# Recognizing an Aromatic Loop Among Charged Residues

How does a small protein cover exposed hydrophobic rings while accommodating the charges around them? This site, on a chalcone isomerase domain-containing protein from Pseudomonadota, presents three consecutive phenylalanines bordered by basic and acidic side chains.

The target sequence, possibly one domain of the protein: MRTLTALLCCLFTLLAHATTEVAGIRFQDSATIGEHTLALNGAGLRTKFFFKIYAVGLYLPSRATTAAAALEDTGAKRIDLTLLRDLSARKFVDALDAGLEKNLSATEMAALKPRITQFTQTLLALGEAHEGTRIQIDYTPTRGTQLVVAGQDAGAPIAGAEFFDALLRVWIGAHPAQDDLKARLLGR

The starting design, a 65-residue minibinder: TREEAEEFHEEFKRDHNGRASDNTLYDEVDDWADEKGFDDKEDSDLFEFLYELFKNDPGFTIDSD

The two are predicted to dock like this:
């Protein structure tokens, strides 16, 4: 009696997508931005003091285990956040500005300031974002950086790979927001 | 210092009559840390101590939002 349903179980496992879960938030193993297919490089939990702030995943065209590899990739990229608490746009922008200041040279900051202001003003216009809100920062070579809030484009896209890479350095740069989060985003 | 964290806990408890939402606590801890110049990363032991003060205080309740 050859009732090995193992063949059927193998077929069903091929249909299942592995996911990474961070603080109850599921990150799919792949994502698509237009025609670009990305893989989840890593995901982690942002905390501040004793509070959970958001879960975040980094999507890249190919695996990167170093900040240099992730930044040197010229393809599409996604930073995918889900808020774990209500958060004012002001507090998020203040943290972002502090992170940019710690990671960018004076020359880079001067060159990117108009685009940083455009991006942070789009964020400030959101006011307060509620727990569970999904915030995506999408980059493609043709479009540049597009903020997406709750599945809808917010503001105009911002050109230049260097702008997106400056934002990404807030999480994975030399002075990251959180060391263990940087390690998680880099697949460690 | 731990003394400053004890002071914050007592003032917050008094100002909120022993009950506040999680979001209110976050906002005031964040503002307090900024005012005092405390860093989340460098002063993590201080914030762990502050958490224990609130967690172990039967006279204070943190409401979920």
């Amino acid at each position: 009696m050859r009732t090995l349903t193992a063949l059927l179980c193998c077929l069903f496992t091929l249909l299942a997508h592995a996911t990474t879960e961070v603080a109850g938030i599921r990150f799919q193993d792949s994502a698509t931005i237009g025609e670009h297919t990305l893989a989840l490089n890593g995901a982690g939990l942002r905390t501040k003091f004793f509070f959970k702030i958001y879960a975040v995943g980094l999507y890249l065209p190919s695996r990167a285990t170093t900040a240099a590899a992730a930044l040197e990739d010229t393809g599409a990229k996604r930073i995918d956040l889900t808020l774990l608490r209500d958060l004012s746009a002001r507090k998020f922008v203040d943290a972002l500005d502090a992170g940019l200041e710690k990671n960018l040279s004076a020359t880079e900051m001067a060159a990117l300031k108009p685009r940083i202001t455009q991006f942070t003003q789009t964020l400030l216009a959101l006011g307060e974002a509620h727990e569970g809100t999904r915030i995506q920062i999408d980059y493609t070579p043709t479009r540049g950086t597009q903020l997406v809030v709750a599945g809808q484009d917010a503001g105009a896209p911002i050109a230049g790979a260097e702008f997106f890479d400056a934002l990404l350095r807030v999480w994975i740069g030399a002075h990251p927001a959180q060391d263990d989060l940087k390690a998680r985003l880099l697949g460690r | 210092t731990r003394e400053e964290a004890e002071e914050f806990h007592e003032e917050f408890k008094r100002d909120h009559n022993g009950r506040a939402s999680d979001n209110t606590l976050y906002d005031e801890v964040d503002d307090w840390a900024d005012e005092k110049g405390f860093d989340d990363k460098e002063d993590s032991d201080l914030f762990e101590f502050l958490y224990e003060l609130f967690k172990n205080d039967p006279g204070f309740t943190i409401d979920s939002d």

All structures and binding outcomes here come from prediction rather than experiment.

The binder's second and third helices gather around target Phe49 and Phe50, in a loop, and Phe51, on the adjoining strand. Acidic residues of the second helix pair with target Lys48, Arg85 and Lys91. Each round modifies the baseline, the best design so far.

## Around the phenylalanine loop

Round 1 changes binder aspartate 30 to glycine, aspartate 40 to phenylalanine and tyrosine 51 to tryptophan. Asp30, in the second helix, forms salt bridges with target Lys48 and Lys91 and touches Phe49. Loop residue Asp40 lies against target Lys48 and Phe49, hydrogen bonding to the latter's backbone. Tyr51, in the third helix, meets target Phe50.

For this variant, predicted affinity declines sharply, and the baseline stays. The model cannot place the binder reliably. Lost polar contacts and a glycine-weakened helix are plausible causes, but no single change can be blamed.

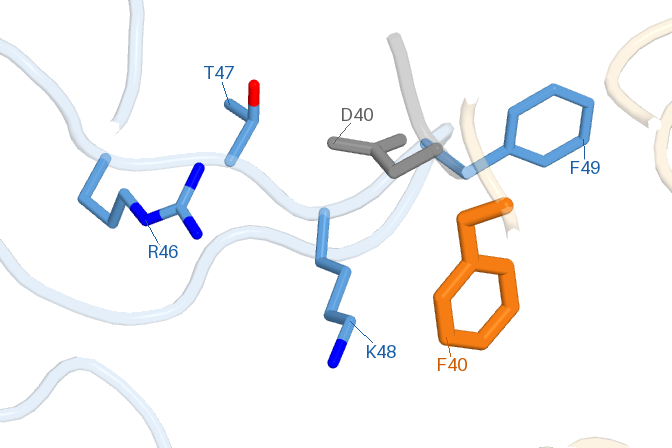
Binder aspartate 40 to phenylalanine near target Arg46, Thr47, Lys48 and Phe49, with the old side chain gray, the new one orange and target residues blue. These views use one predicted model apiece and draw its polar contacts as dashes; the discussion ignores those that don't recur across predictions.

Round 2 changes binder aspartate 40 to glutamate, lengthening the acid beside target Lys48 and Phe49. By the model's reckoning, the variant binds about as well as the baseline, and it is not kept. Glu40 reaches target Arg46, and binder Lys41 hydrogen bonds to the backbone of target Pro176. Losing the bond to the Phe49 backbone may offset these gains.

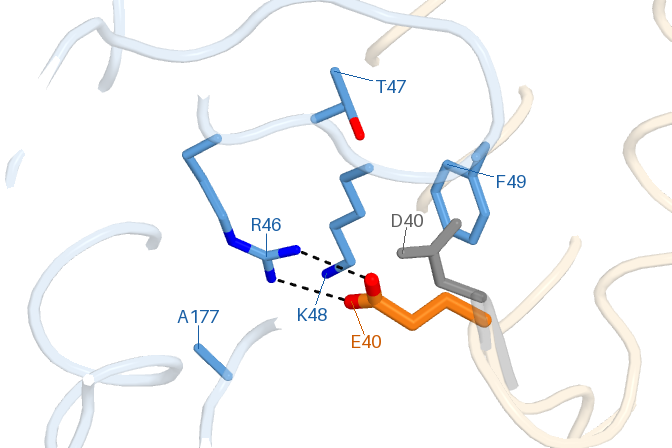
Binder aspartate 40 to glutamate near target Arg46, Lys48 and Phe49.

Round 3 changes binder leucine 25 to methionine, phenylalanine 47 to isoleucine and tyrosine 51 to arginine. From the second helix, Leu25 touches target Phe50 and Phe51. From the third, Phe47 meets target Phe49 and Tyr51 meets target Phe50.

Per the model, the combination probably lowers affinity, and it is dropped. Ile47 and Arg51 both reach target Phe50, but Met25 loses it, and binder Tyr26 loses target Phe49. Together the replacements may fit the rings less snugly.

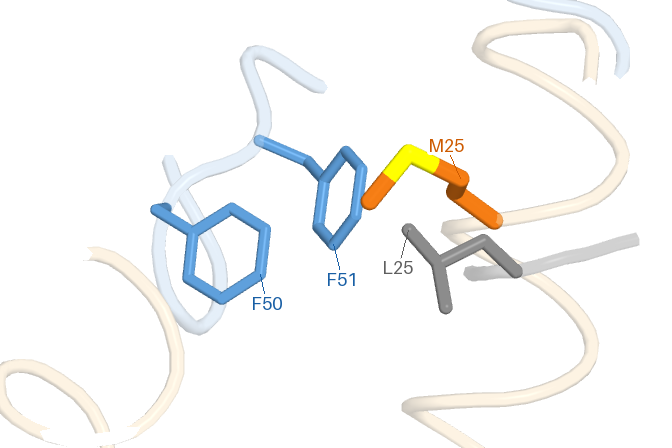
Binder leucine 25 to methionine beside target Phe50 and Phe51.

## The binder's tail

Round 4 changes the binder's terminal aspartate 65 to asparagine. The original acid lies near target Asp86. The predicted call is enhanced binding, and the variant becomes the baseline. Asn65 only grazes target Glu131, so the benefit probably comes from relieving repulsion between like charges.

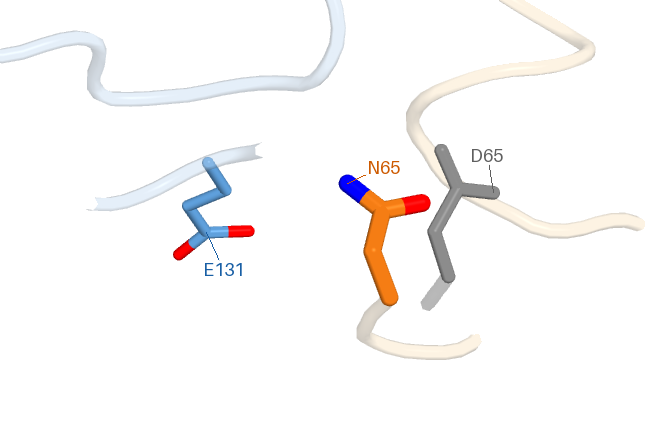
Binder aspartate 65 to asparagine near target Glu131.

## The aromatic center and its neighbors

Round 5 changes binder aspartate 22 to alanine, tyrosine 26 to arginine and tyrosine 51 to phenylalanine. In the second helix, Asp22 touches target Phe51 and holds Arg85 through a salt bridge and a backbone hydrogen bond, while Tyr26 nestles among target Phe49, Phe51, Ile53 and Arg85. Tyr51 contacts target Phe50.

The variant's modelled engagement likely fades severely, and the baseline stands. No dependable bound arrangement emerges. Removing an acid and adding a positive charge near target Arg85 could be costly, although the changes are not tested separately.

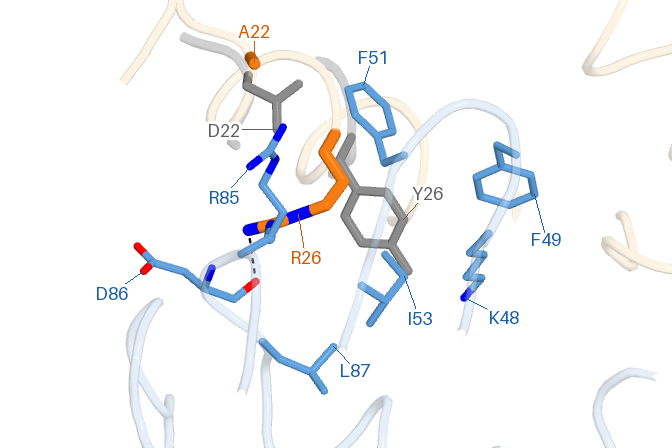
Binder tyrosine 26 to arginine and aspartate 22 to alanine among target Phe49, Phe51, Ile53 and Arg85.

Round 6 changes binder tyrosine 26 to phenylalanine, within that same cluster, and aspartate 40 to glutamate, beside target Lys48 and Phe49. For this variant, predicted affinity improves, and both changes carry forward.

Phe26 keeps the tyrosine's partners and adds target Lys48, while Glu40 again pairs with target Arg46. Because glutamate alone makes little difference in round 2, Phe26 is the likelier contributor, perhaps because a ring without a hydroxyl is easier to bury. Cooperation between the two remains possible.

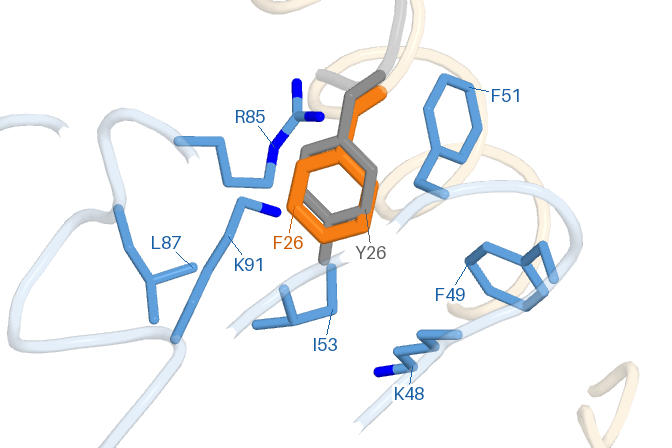
Binder tyrosine 26 to phenylalanine among target Lys48, Phe49, Phe51, Ile53 and Arg85.

Round 7 changes binder threonine 1 to serine, tyrosine 51 to histidine and aspartate 63 to threonine. Of the original residues, only Tyr51 has a steady partner, target Phe50. By the model's reckoning, this variant is a stronger binder, and it becomes the baseline. His51 still rests against Phe50, and the other two make no lasting contact, so the contacts do not explain the gain.

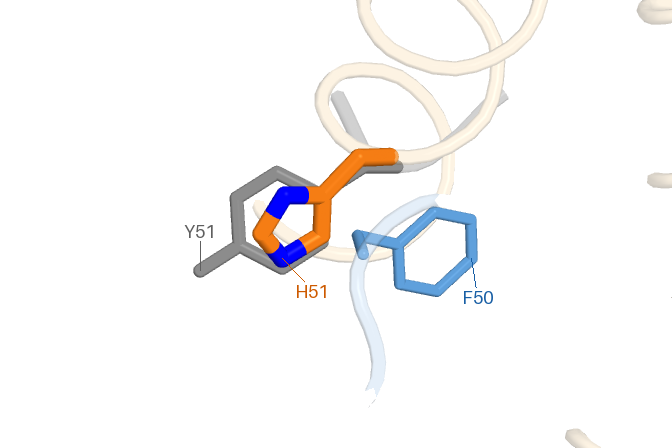
Binder tyrosine 51 to histidine beside target Phe50.

Round 8 changes binder glutamate 40 to aspartate, phenylalanine 47 to isoleucine and histidine 51 to phenylalanine. Glu40 pairs with target Arg46 and touches Lys48 and Phe49, while the two rings meet target Phe49 and Phe50, respectively.

Per the model, the combination probably lowers affinity greatly, and it is discarded. Asp40 trades the salt bridge for its former backbone bond. Both hydrophobic replacements touch more target rings, yet binder Phe26 loses target Lys48 and Phe49, and binder Val29 loses target Phe51. New packing by the third helix may come at the second's expense.

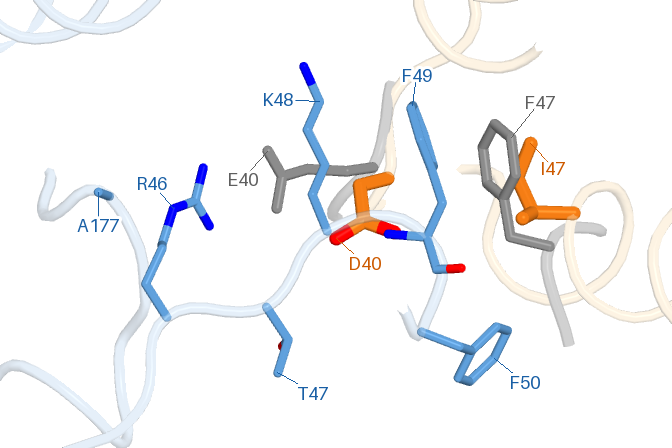
Binder glutamate 40 to aspartate and phenylalanine 47 to isoleucine near target Arg46, Lys48, Phe49 and Phe50.

## The charged rim and outer surface

Round 9 changes binder glutamate 6 to arginine, aspartate 27 to asparagine and glutamate 52 to glutamine, in the first, second and third helices. Asp27 brushes target Lys91, and neither glutamate has a steady partner. Predicted engagement likely remains steady, and the baseline is retained. Contacts are similarly sparse afterward, suggesting that these charges matter little.

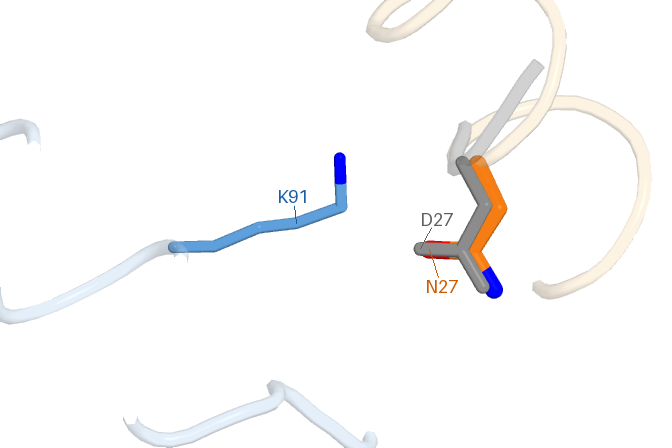
Binder aspartate 27 to asparagine near target Lys91.

Round 10 changes binder aspartate 34 to lysine in the second helix and serine 64 to proline in the tail. Neither original residue consistently touches the target. For this variant, computed affinity holds steady, and neither change is kept. Lys34 forms a salt bridge with target Asp94, which may barely repay the cost of displacing water.

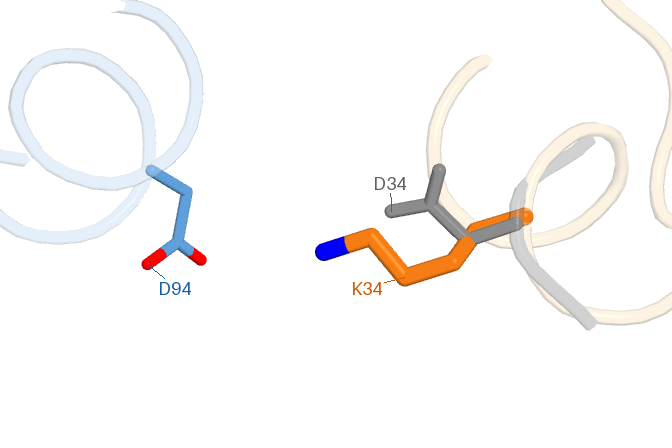
Binder aspartate 34 to lysine near target Asp94.

Round 11 changes only binder glutamate 52 to glutamine, at a position without steady target contact. Predicted affinity again holds about level, leaving the baseline in place. Gln52 also finds no partner, consistent with a position outside the interface.

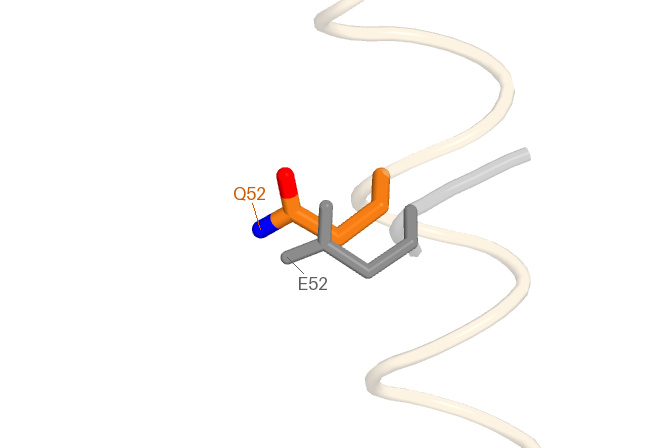
Binder glutamate 52 to glutamine, with no target residue close enough to draw.

Round 12 changes binder aspartate 30 to isoleucine, replacing the acid that bridges target Lys48 and Lys91 and touches Phe49. By the model's reckoning, the variant is a weaker binder, and it is set aside.

Ile30 touches all three residues but cannot balance either lysine's charge. Binder Glu40 picks up a bridge to Lys48, while binder Phe26 loses target Lys48 and Phe49 and binder Asp22 loses target Phe51. Asp30 thus appears both to pair charges and to help seat the helix.

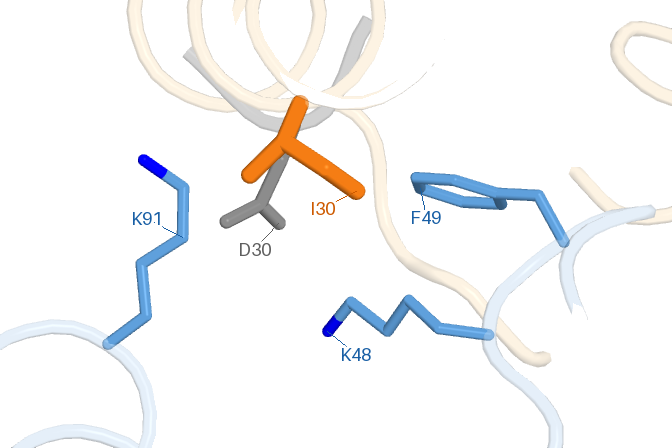
Binder aspartate 30 to isoleucine among target Lys48, Phe49 and Lys91.

Round 13 isolates binder aspartate 27 to asparagine, where the acid skims target Lys91. Per the model, this probably does not alter affinity, and the baseline stays. Asn27 remains a marginal contact, which may explain why the charge is dispensable. Binder Phe26 loses target Phe49 here too, so that loss alone need not be harmful.

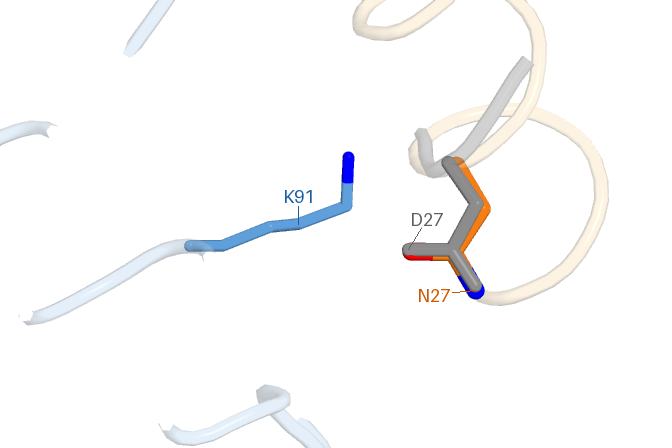
Binder aspartate 27 to asparagine beside target Lys91.

Round 14 isolates binder aspartate 34 to lysine, replacing an acid with no regular target partner. The predicted call is essentially unchanged binding, and the change is not adopted. The bridge to target Asp94 reappears, supporting the inference that this peripheral pair contributes little.

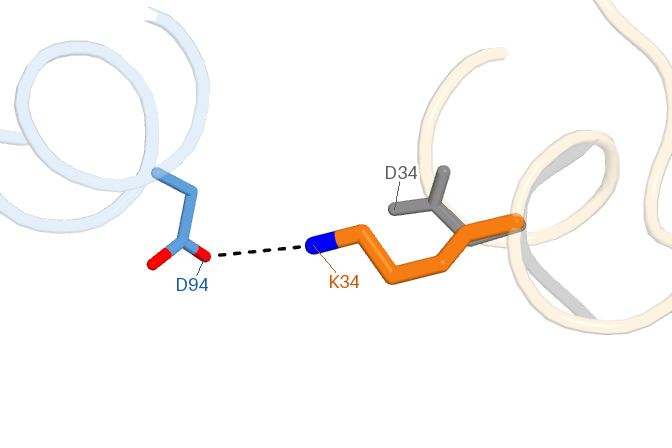
Binder aspartate 34 to lysine beside target Asp94.

## The third helix against target Phe50

Round 15 changes binder leucine 50 to phenylalanine. The leucine rests against target Phe50. The variant's modelled engagement likely fades markedly, and leucine stays. The new ring touches the same partner, and binder Asn23 gains a backbone hydrogen bond with target Arg85. These contacts do not explain the loss, though the bulkier ring may strain local packing.

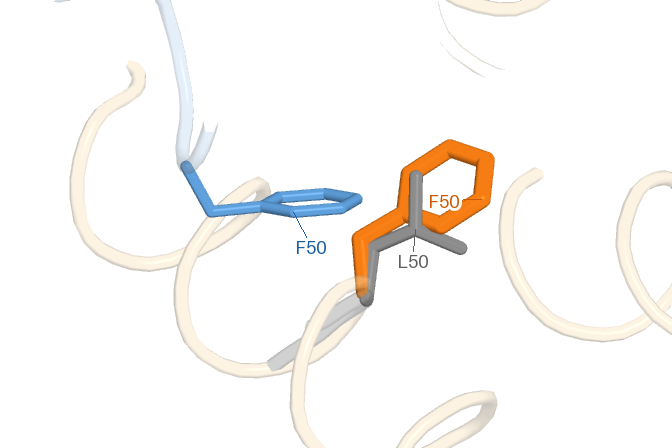
Binder leucine 50 to phenylalanine beside target Phe50.

## The interface as a whole

The best design comes from round 7 and is predicted to bind far better than the start. It carries Ser1, Phe26, Glu40, His51, Thr63 and Asn65, and its interface is modelled with confidence.

Its sequence: SREEAEEFHEEFKRDHNGRASDNTLFDEVDDWADEKGFDEKEDSDLFEFLHELFKNDPGFTITSN

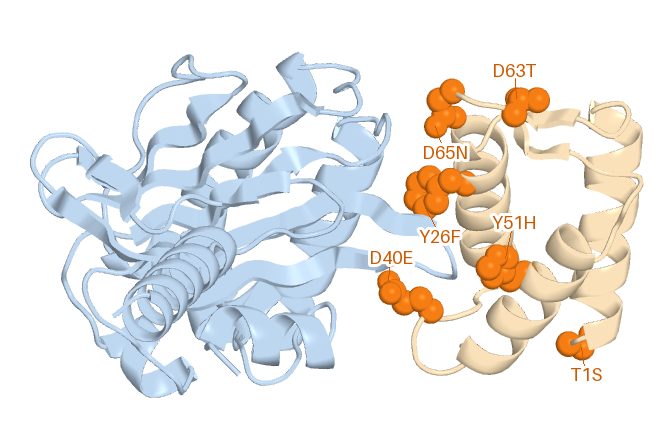
The whole final complex, with the target pale blue, the binder pale orange and side chains that differ from the start as orange spheres.

The predictions favor a close-fitting hydrophobic surface over the target's three phenylalanines, built from binder Leu25, Phe26, Val29, Ala33, Phe47 and Leu50. Histidine is accommodated at binder position 51, though its contribution is never isolated. Around this center, they favor binder Asp22 facing target Arg85, polar Asn23 bonding to target Arg85 and Asp86, Asp30 bridging target Lys48 and Lys91, and Asp31 also pairing with Lys91. Either acid can serve at binder position 40, with glutamate in the best design, and position 65 fares better as a neutral amide.

The predictions disfavor isoleucine in place of binder Asp30 and phenylalanine in place of Leu50. On evidence from combined changes only, they also caution against isoleucine at 47, arginine at 26 and losing the acid at 22 or 40. An added peripheral salt bridge brings no clear predicted gain.